Mutating a minibinder against a fibronectin type-III domain-containing protein

The target is a fibronectin type-III domain-containing protein from Cytophagales.

Target sequence: MKSWAIMLVWCCLSVMGCDTDEAEFPELIAGNAQQLGTTSVVLEAEIKETGSVRPIRYGFLWSTSAGIQIFNAPNKLDLGETSEKRKYSVRIESLVSGTQYFVRAFAANQDYSKIYYSNEITFTTLN

Starting binder: SIRERIRNMLKFMIMIYRGKNKDEVKRLLDEILRGDLKDPDRALRILRRVRELVDEDDEVTEEAKEFLRELIELIEKKVRELKEEMEQ

Backbone model:
């Protein structure tokens, strides 16, 4: 029993070491819209992984059209740089009431030559 | 290289710019790209003019203007770093 447990711990440690060192690219999750108003919303996201090239730039994109990419979103917010995983949020104002919006969080390398996206979320402002 | 990073950011700005001044902004940024940053001071003067065109473009939302201003500032910082490197 004790030698069996030691062997299992050994195998797990080896796998965990390799997995923790192998996140090559940023990974982001966008949360659901919060504090939704007629002209405002709180957006939330998490950088689950920064990737191997740091620091990364990060922020949000939003549009009234789905299929958001950084080049087609009319609204873009860059929140700066980070070298660490983090959760972040921002309050967006001056939205149009009664209007459906689509949102993605993004990360980028420092020269914007590579862009990474979260899942796309949607919300509709109140009337 | 620092030149490659500057070129990438210039191309990115051309790609994302949407507004009434799009064609003039593209022309100015292409002038920096064509010059291959041999004259960083000229590049900085051109970027100052681009900032003016962003500020006056009433077809660009205020949020988009803020993004473009941040991008211009990042490019200017890198151009100044290149200038310092070239003076050594």
């Amino acid at each position: 029993m004790k030698s069996w447990a030691i062997m299992l711990v050994w195998c797990c440690l080896s796998v965990m070491g390799c997995d923790t060192d192998e996140a090559e690219f940023p990974e982001l999750i966008a949360g659901n819209a919060q504090q939704l108003g007629t002209t405002s919303v709180v957006l939330e996201a998490e950088i689950k992984e920064t990737g191997s090239v740091r620091p990364i730039r990060y922020g949000f994109l939003w549009s009234t059209s789905a299929g958001i990419q950084i080049f087609n979103a009319p609204n873009k917010l860059d929140l700066g740089e980070t070298s660490e995983k983090r959760k972040y949020s921002v309050r967006i104002e001056s939205l149009v009431s009664g209007t459906q919006y689509f949102v993605r969080a993004f990360a980028a390398n420092q020269d914007y030559s590579k862009i990474y996206y979260s899942n796309e979320i949607t919300f509709t402002t109140l009337n | 290289s620092i030149r490659e990073r500057i070129r990438n950011m210039l191309k990115f700005m051309i790609m994302i710019y949407r507004g009434k001044n799009k064609d003039e902004v593209k022309r100015l940024l292409d002038e920096i790209l064509r010059g291959d940053l041999k004259d960083p001071d000229r590049a900085l003067r051109i970027l100052r003019r681009v900032r003016e065109l962003v500020d006056e473009d009433d077809e660009v939302t205020e949020e988009a203007k803020e993004f473009l201003r941040e991008l211009i500032e990042l490019i200017e910082k890198k151009v100044r770093e290149l200038k310092e490197e070239m003076e050594q």

All structures and changes in binding described here are computed predictions, not measurements.

Trial 1. The mutation is A to N at position 64, in the binder's helix 4, where alanine only grazes target P74. Assuming the binder acquires it, the complex is predicted to be far more stable. N64 lightly touches target P74 and K76. Elsewhere, binder F12 reaches target F71 and binder T61 hydrogen-bonds to the backbone of target P74, while binder R18 loses its bond to the backbone of target F71. The gain may therefore come from better seating of the binder as a whole. This variant becomes the incumbent, the best design so far.

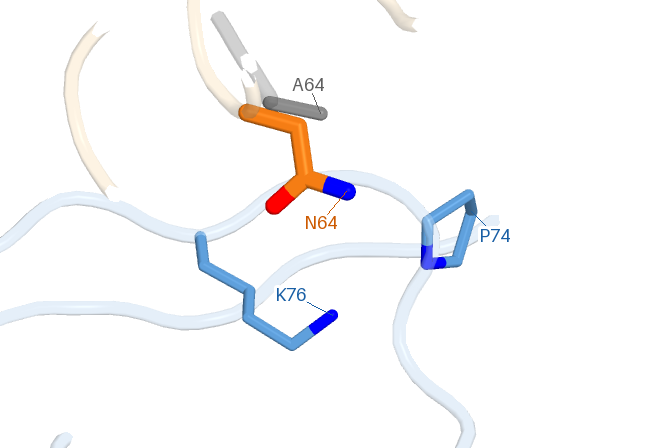
A to N at position 64, with the old side chain in gray, the new one in orange, and target P74 and K76 in blue. Here and below, any dashes link polar atoms that lie close in one sampled model; the discussion ignores those that don't recur across predictions.

Trial 2. F to Y at position 67 adds a hydroxyl to a helix 4 ring that lies against target K76, D78 and Y112. Predicted affinity is greatly diminished versus the incumbent, and F67 stays. The variant cannot be placed reliably on the target, so its contacts are unknown. One possibility is that the site has no room or hydrogen-bond partner for the hydroxyl.

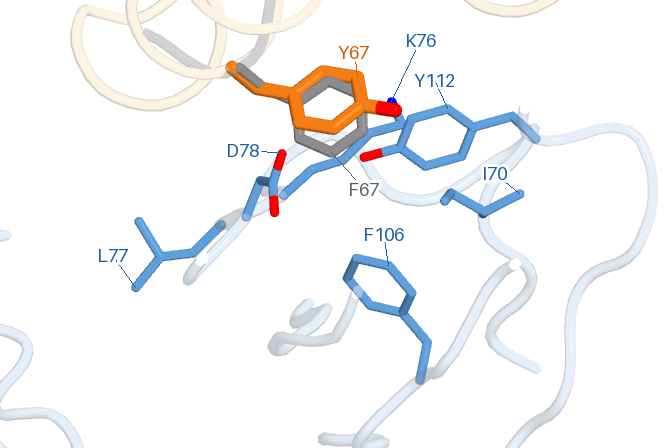
F to Y at position 67, with the variant overlaid on the earlier design's pose, beside target I70, K76, L77, D78, F106 and Y112.

Trial 3. R to Y at position 5, in helix 1, comes with the reversal N to A at position 64. Binder R5 rests on target D111, and binder N64 brushes target P74 and K76. The variant is predicted to bind worse and is dropped. It adopts a different pose, with Y5 against target P74 and A64 against target D111. Giving up the asparagine probably contributes, considering trial 1, but the tyrosine's share is not isolated.

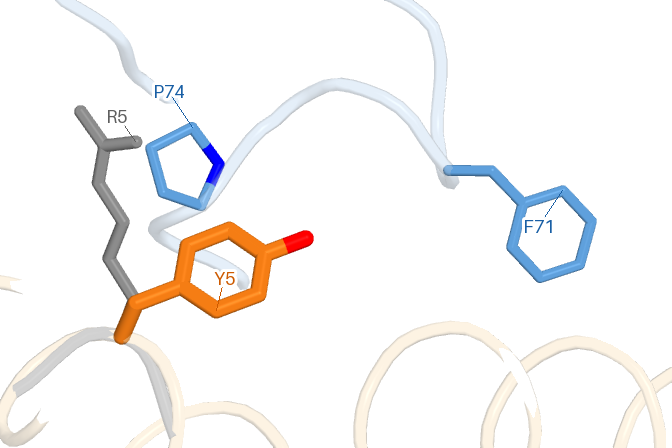
R to Y at position 5, with the old binder overlaid on the new pose, near target F71 and P74.

Trial 4. In helix 1, binder M15 leans on target F71. M to F at position 15 gives a much worse predicted binder, so the incumbent stands. F15 now meets target D78 and Y112, and binder F12 picks up target I115. In the incumbent, D78 and Y112 are partners of binder F67, which suggests that a rigid, bulky ring fits the methionine's place poorly and shifts the binder.

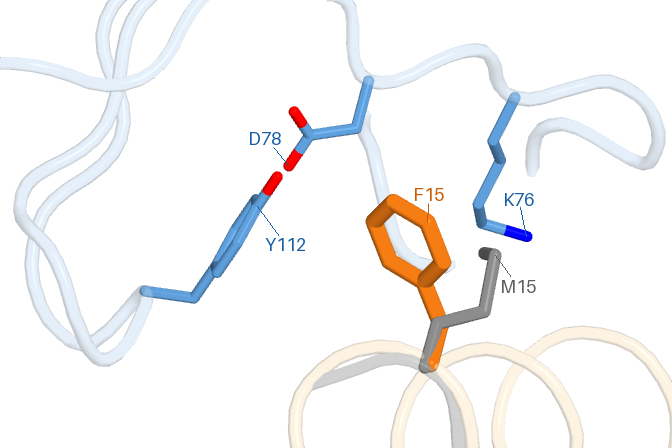
M to F at position 15, with the old binder overlaid on the new pose, near target K76, D78 and Y112.

Trial 5. T to S at position 61 removes a methyl group from a binder loop residue that hydrogen-bonds to the backbone of target P74. With this mutation, the complex is expected to be about as stable as before. Serine makes the same bond, and binder R18 regains its bond to the backbone of target F71. Both serine and threonine offer a hydroxyl, and the methyl appears dispensable. The incumbent keeps T61.

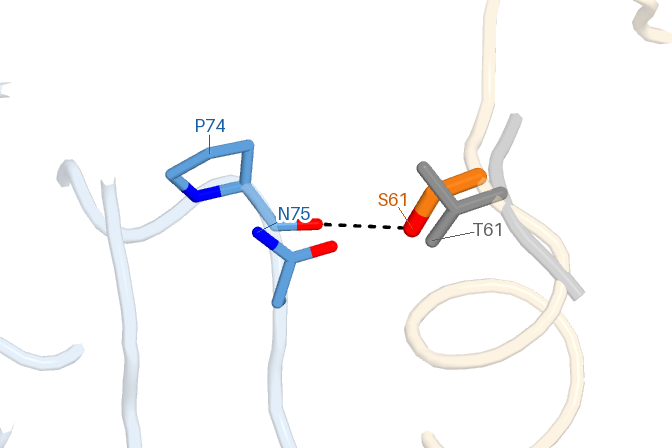
T to S at position 61, beside target P74 and N75.

Trial 6. Helix 4 receives E to Y at position 63 and K to R at position 78. Binder E63 lies against target W62 and hydrogen-bonds to target S94, while binder K78 has no lasting contact. Predicted affinity is greatly improved, and both mutations enter the incumbent. Y63 spreads over target strand residues W62, L77 and I92 and hydrogen-bonds to the backbone of target E93. R78 only grazes target Q110. New hydrogen bonds also join binder T61 to target N75, and binder N64 to the target backbone at A73 and P74. An aromatic ring plausibly suits this hydrophobic patch better than a carboxylate, which is costly to shield from water, although neither mutation is tested alone.

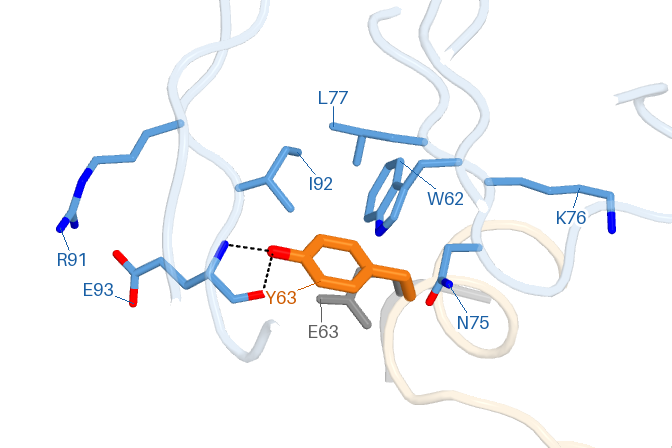
E to Y at position 63, among target W62, N75, K76, L77, R91, I92 and E93.

Trial 7. R to L at position 5 takes the positive charge from a side chain resting on target D111. The leucine variant is predicted to bind about as well and is not adopted. L5 still rests on D111. An arginine beside an aspartate invites the assumption that their charges matter, yet here the attraction seems to add little.

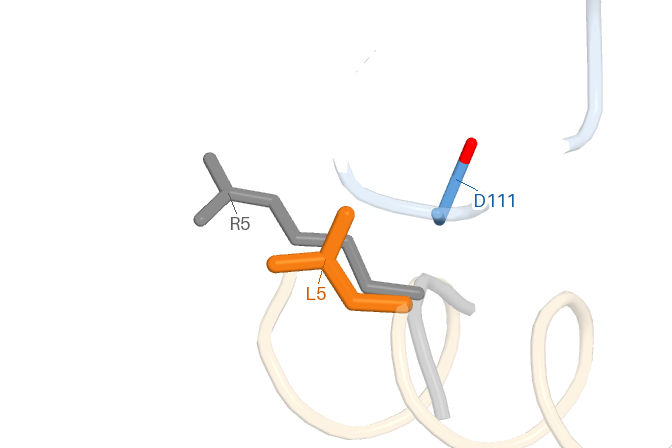
R to L at position 5, next to target D111.

Trial 8. Y to W at position 63 is paired with E to R at position 70, also in helix 4. Binder Y63 covers target W62, L77 and I92 and bonds to the E93 backbone, while binder E70 sits near the similarly charged target D78. The pair brings no appreciable change in predicted binding, and the incumbent stays. W63 covers the same patch plus target N75, but the bond to E93 disappears, as does that from binder T61 to N75. R70 sits near target R57, trading one like-charge neighbor for another. Aromatic coverage may be what counts at position 63, though opposing effects could also cancel.

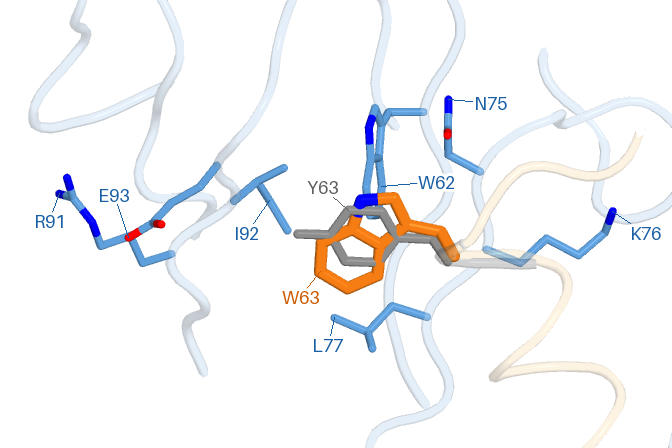
Y to W at position 63, among target W62, N75, K76, L77, R91, I92 and E93.

Trial 9. The mutations are I to T at position 16, in helix 1, and R to L at position 18, in the following loop. Binder I16 contacts target F71 and K76, and binder R18 skims F71. Assuming the binder acquires both, the modelled complex is about as stable as before. T16 keeps the F71 contact and hydrogen-bonds to target K76 and the backbone of target I70, while L18 meets target N72. The new bonds may merely repay the cost of taking polar groups out of water. Neither mutation is kept.

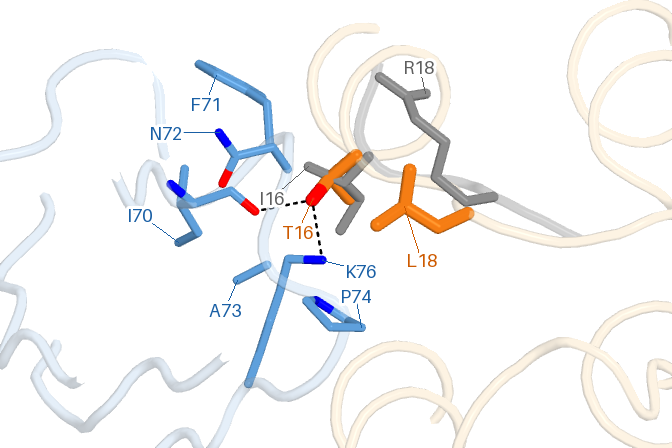
I to T at position 16 and R to L at position 18, with target I70, F71, N72, A73, P74 and K76.

Trial 10. R to A at position 18 cuts back the loop side chain that skims target F71. Predicted affinity is essentially retained, and the incumbent is unchanged. A18 makes no persistent contact with the target. Alanine substitution reveals what a side chain contributes, and this arginine apparently contributes little.

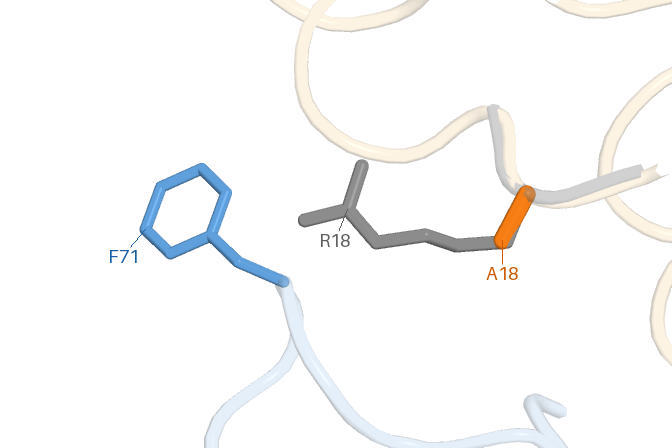
R to A at position 18, near target F71.

Trial 11. L to E at position 74 puts an acid in helix 4 where leucine lies against target R57. The glutamate variant is computed to bind about as well and is set aside. Despite the opposite charges, E74 forms no steady contact with R57 or any other target residue. Losing the leucine contact at so little cost suggests that this position is peripheral.

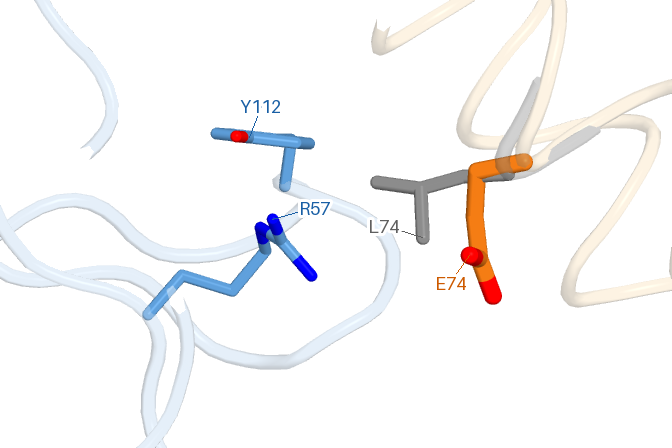
L to E at position 74, near target R57 and Y112.

Trial 12. Helix 1 receives M to N at position 9 and F to H at position 12. Binder M9 touches target D111, and binder F12 nestles among target I70, F71 and Y112. The prediction is a far worse binder, and both mutations are discarded. N9 stays on D111 and hydrogen-bonds to its backbone, while H12 keeps I70 and Y112 but loses F71. Elsewhere, binder I16 gains target I70, binder F67 gains target L77 and F106, and binder L74 leaves target R57. A smaller, more polar ring in a hydrophobic cluster is a likely cause, but N9 may share the blame.

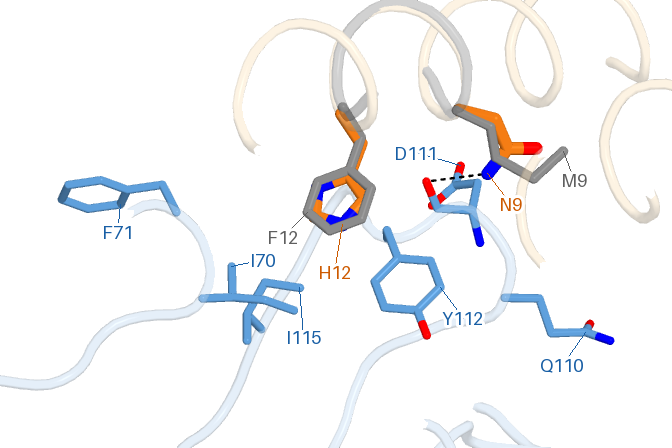
F to H at position 12 and M to N at position 9, with target I70, F71, Q110, D111, Y112 and I115.

Trial 13. E to R at position 70 is combined with L to R at position 74. Binder E70 is near target D78, and binder L74 lies against target R57. With both arginines, the complex is predicted to be about as stable as before. R70 hydrogen-bonds to the backbone of target D78. R74 touches R57 and bonds to the side chain and backbone of target Q110. Both arginines are close to the positive R57, so repulsion may offset the new bonds. The incumbent stands.

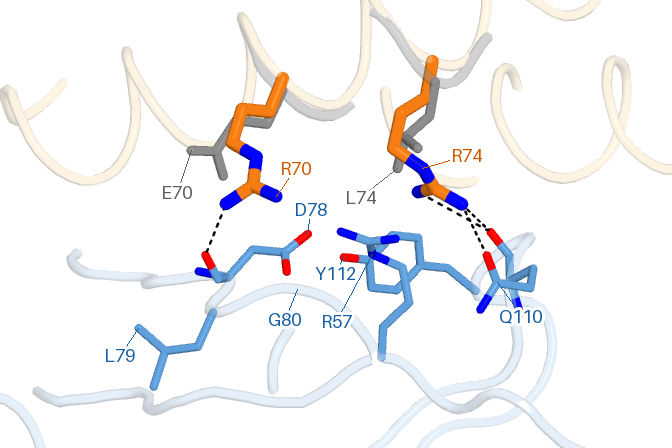
L to R at position 74 and E to R at position 70, with target R57, D78, L79, G80, Q110 and Y112.

Trial 14. R to F at position 5 places a ring where arginine rests on target D111. Computed affinity stays near the incumbent's, and R5 remains. F5 touches target Q110 and D111, binder M9 gains target Y112, and binder F67 gains target L77. These extra contacts bring no clear benefit, perhaps because the polar loop residues beside position 5 offer a ring little hydrophobic surface.

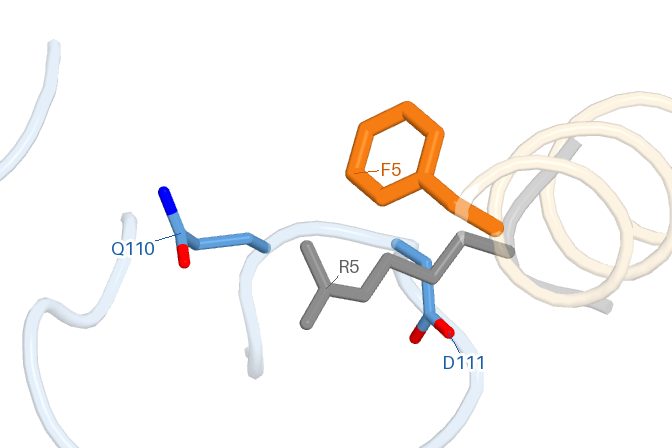
R to F at position 5, beside target Q110 and D111.

Trial 15. L to D at position 74 replaces the leucine against target R57 with a short acidic side chain. The aspartate variant is predicted to bind about as well and is not carried forward. D74 forms a salt bridge with R57, but binder R78 now lies near that same positive residue. Repulsion may cancel the gain, or the bridge may simply be worth little, as is common in water-exposed sites.

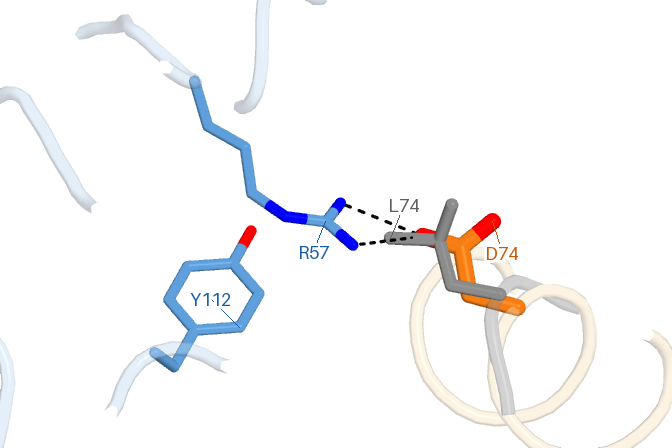
L to D at position 74, near target R57 and Y112.

Trial 16. M to E at position 15 introduces a charge where methionine leans on target F71. The result is no real change in predicted binding, and M15 stays. E15 still leans on F71, presumably through the nonpolar part of its side chain. Together with trial 4, this suggests that a slim, flexible shape matters more here than hydrophobicity.

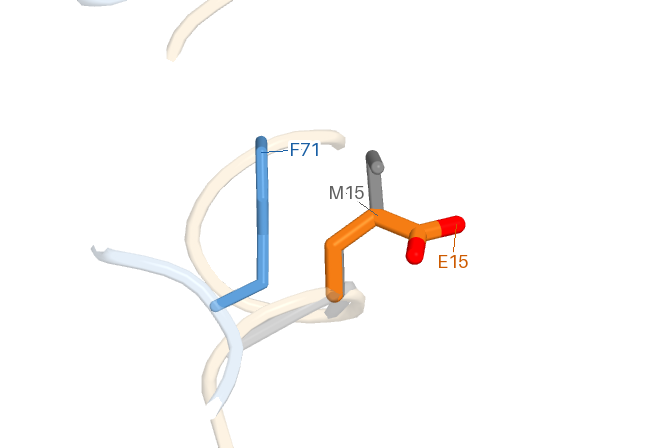
M to E at position 15, next to target F71.

Trial 17. M to F at position 9 and F to M at position 12 exchange two helix 1 residues. Binder M9 touches target D111, and binder F12 contacts target I70, F71 and Y112. Assuming the binder acquires this swap, the complex is predicted to be less stable, so the incumbent holds. F9 meets target Q110 and D111. M12 keeps Y112 and reaches target I115 but loses I70 and F71, while binder F67 gains target L77. The ring seems more useful at position 12 than at 9, although the two effects are not separated.

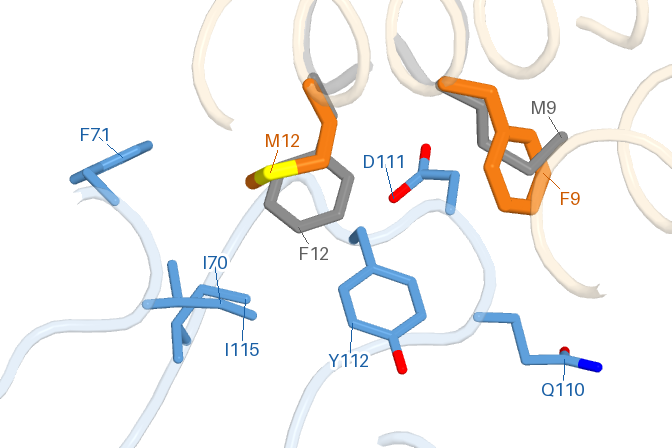
F to M at position 12 and M to F at position 9, with target I70, F71, Q110, D111, Y112 and I115.

The best design overall is the incumbent from trial 6, carrying E to Y at position 63, A to N at position 64 and K to R at position 78. It is predicted to bind far better than the starting binder, and its interface is modelled with confidence.

Final binder: SIRERIRNMLKFMIMIYRGKNKDEVKRLLDEILRGDLKDPDRALRILRRVRELVDEDDEVTEYNKEFLRELIELIEKRVRELKEEMEQ

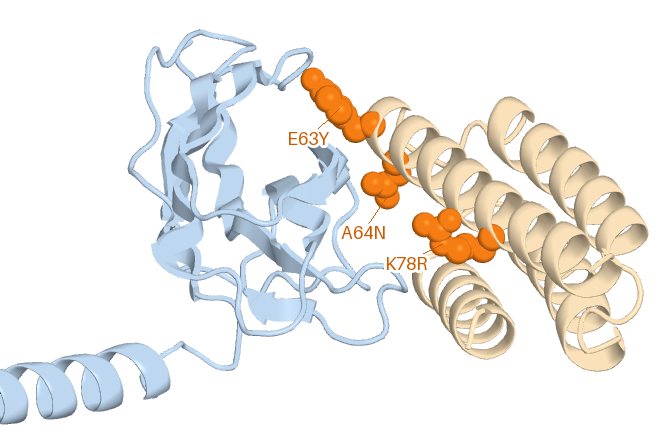
The whole final complex, with the target in pale blue, the binder in pale orange and the side chains that differ from the start as orange spheres.

The predictions favor a binder that meets this target with helices 1 and 4, placing aromatic side chains at positions 12, 63 and 67. Phenylalanine suits position 12, against target I70, F71 and Y112, and position 67, against target K76, D78 and Y112. Tyrosine or tryptophan at 63 covers target W62, L77 and I92. The evidence for positions 12 and 63 comes from paired mutations, so their partners, binder M9 and R78, are sensible to keep. Along the target backbone from A73 to K76, the predictions favor compact hydrogen-bonding residues: asparagine at binder position 64, supported by threonine or serine at 61.

Binder position 15 appears to need a slim, flexible side chain. Positions 5, 16, 18, 70 and 74 can accept substitutions, but extra hydrogen bonds, contacts or a salt bridge there bring no clear predicted gain. The changes to avoid, on these predictions, are a hydroxyl on the ring at 67, a bulky ring at 15, a return to alanine at 64, and replacements of M9 and F12 that pull position 12 away from target F71.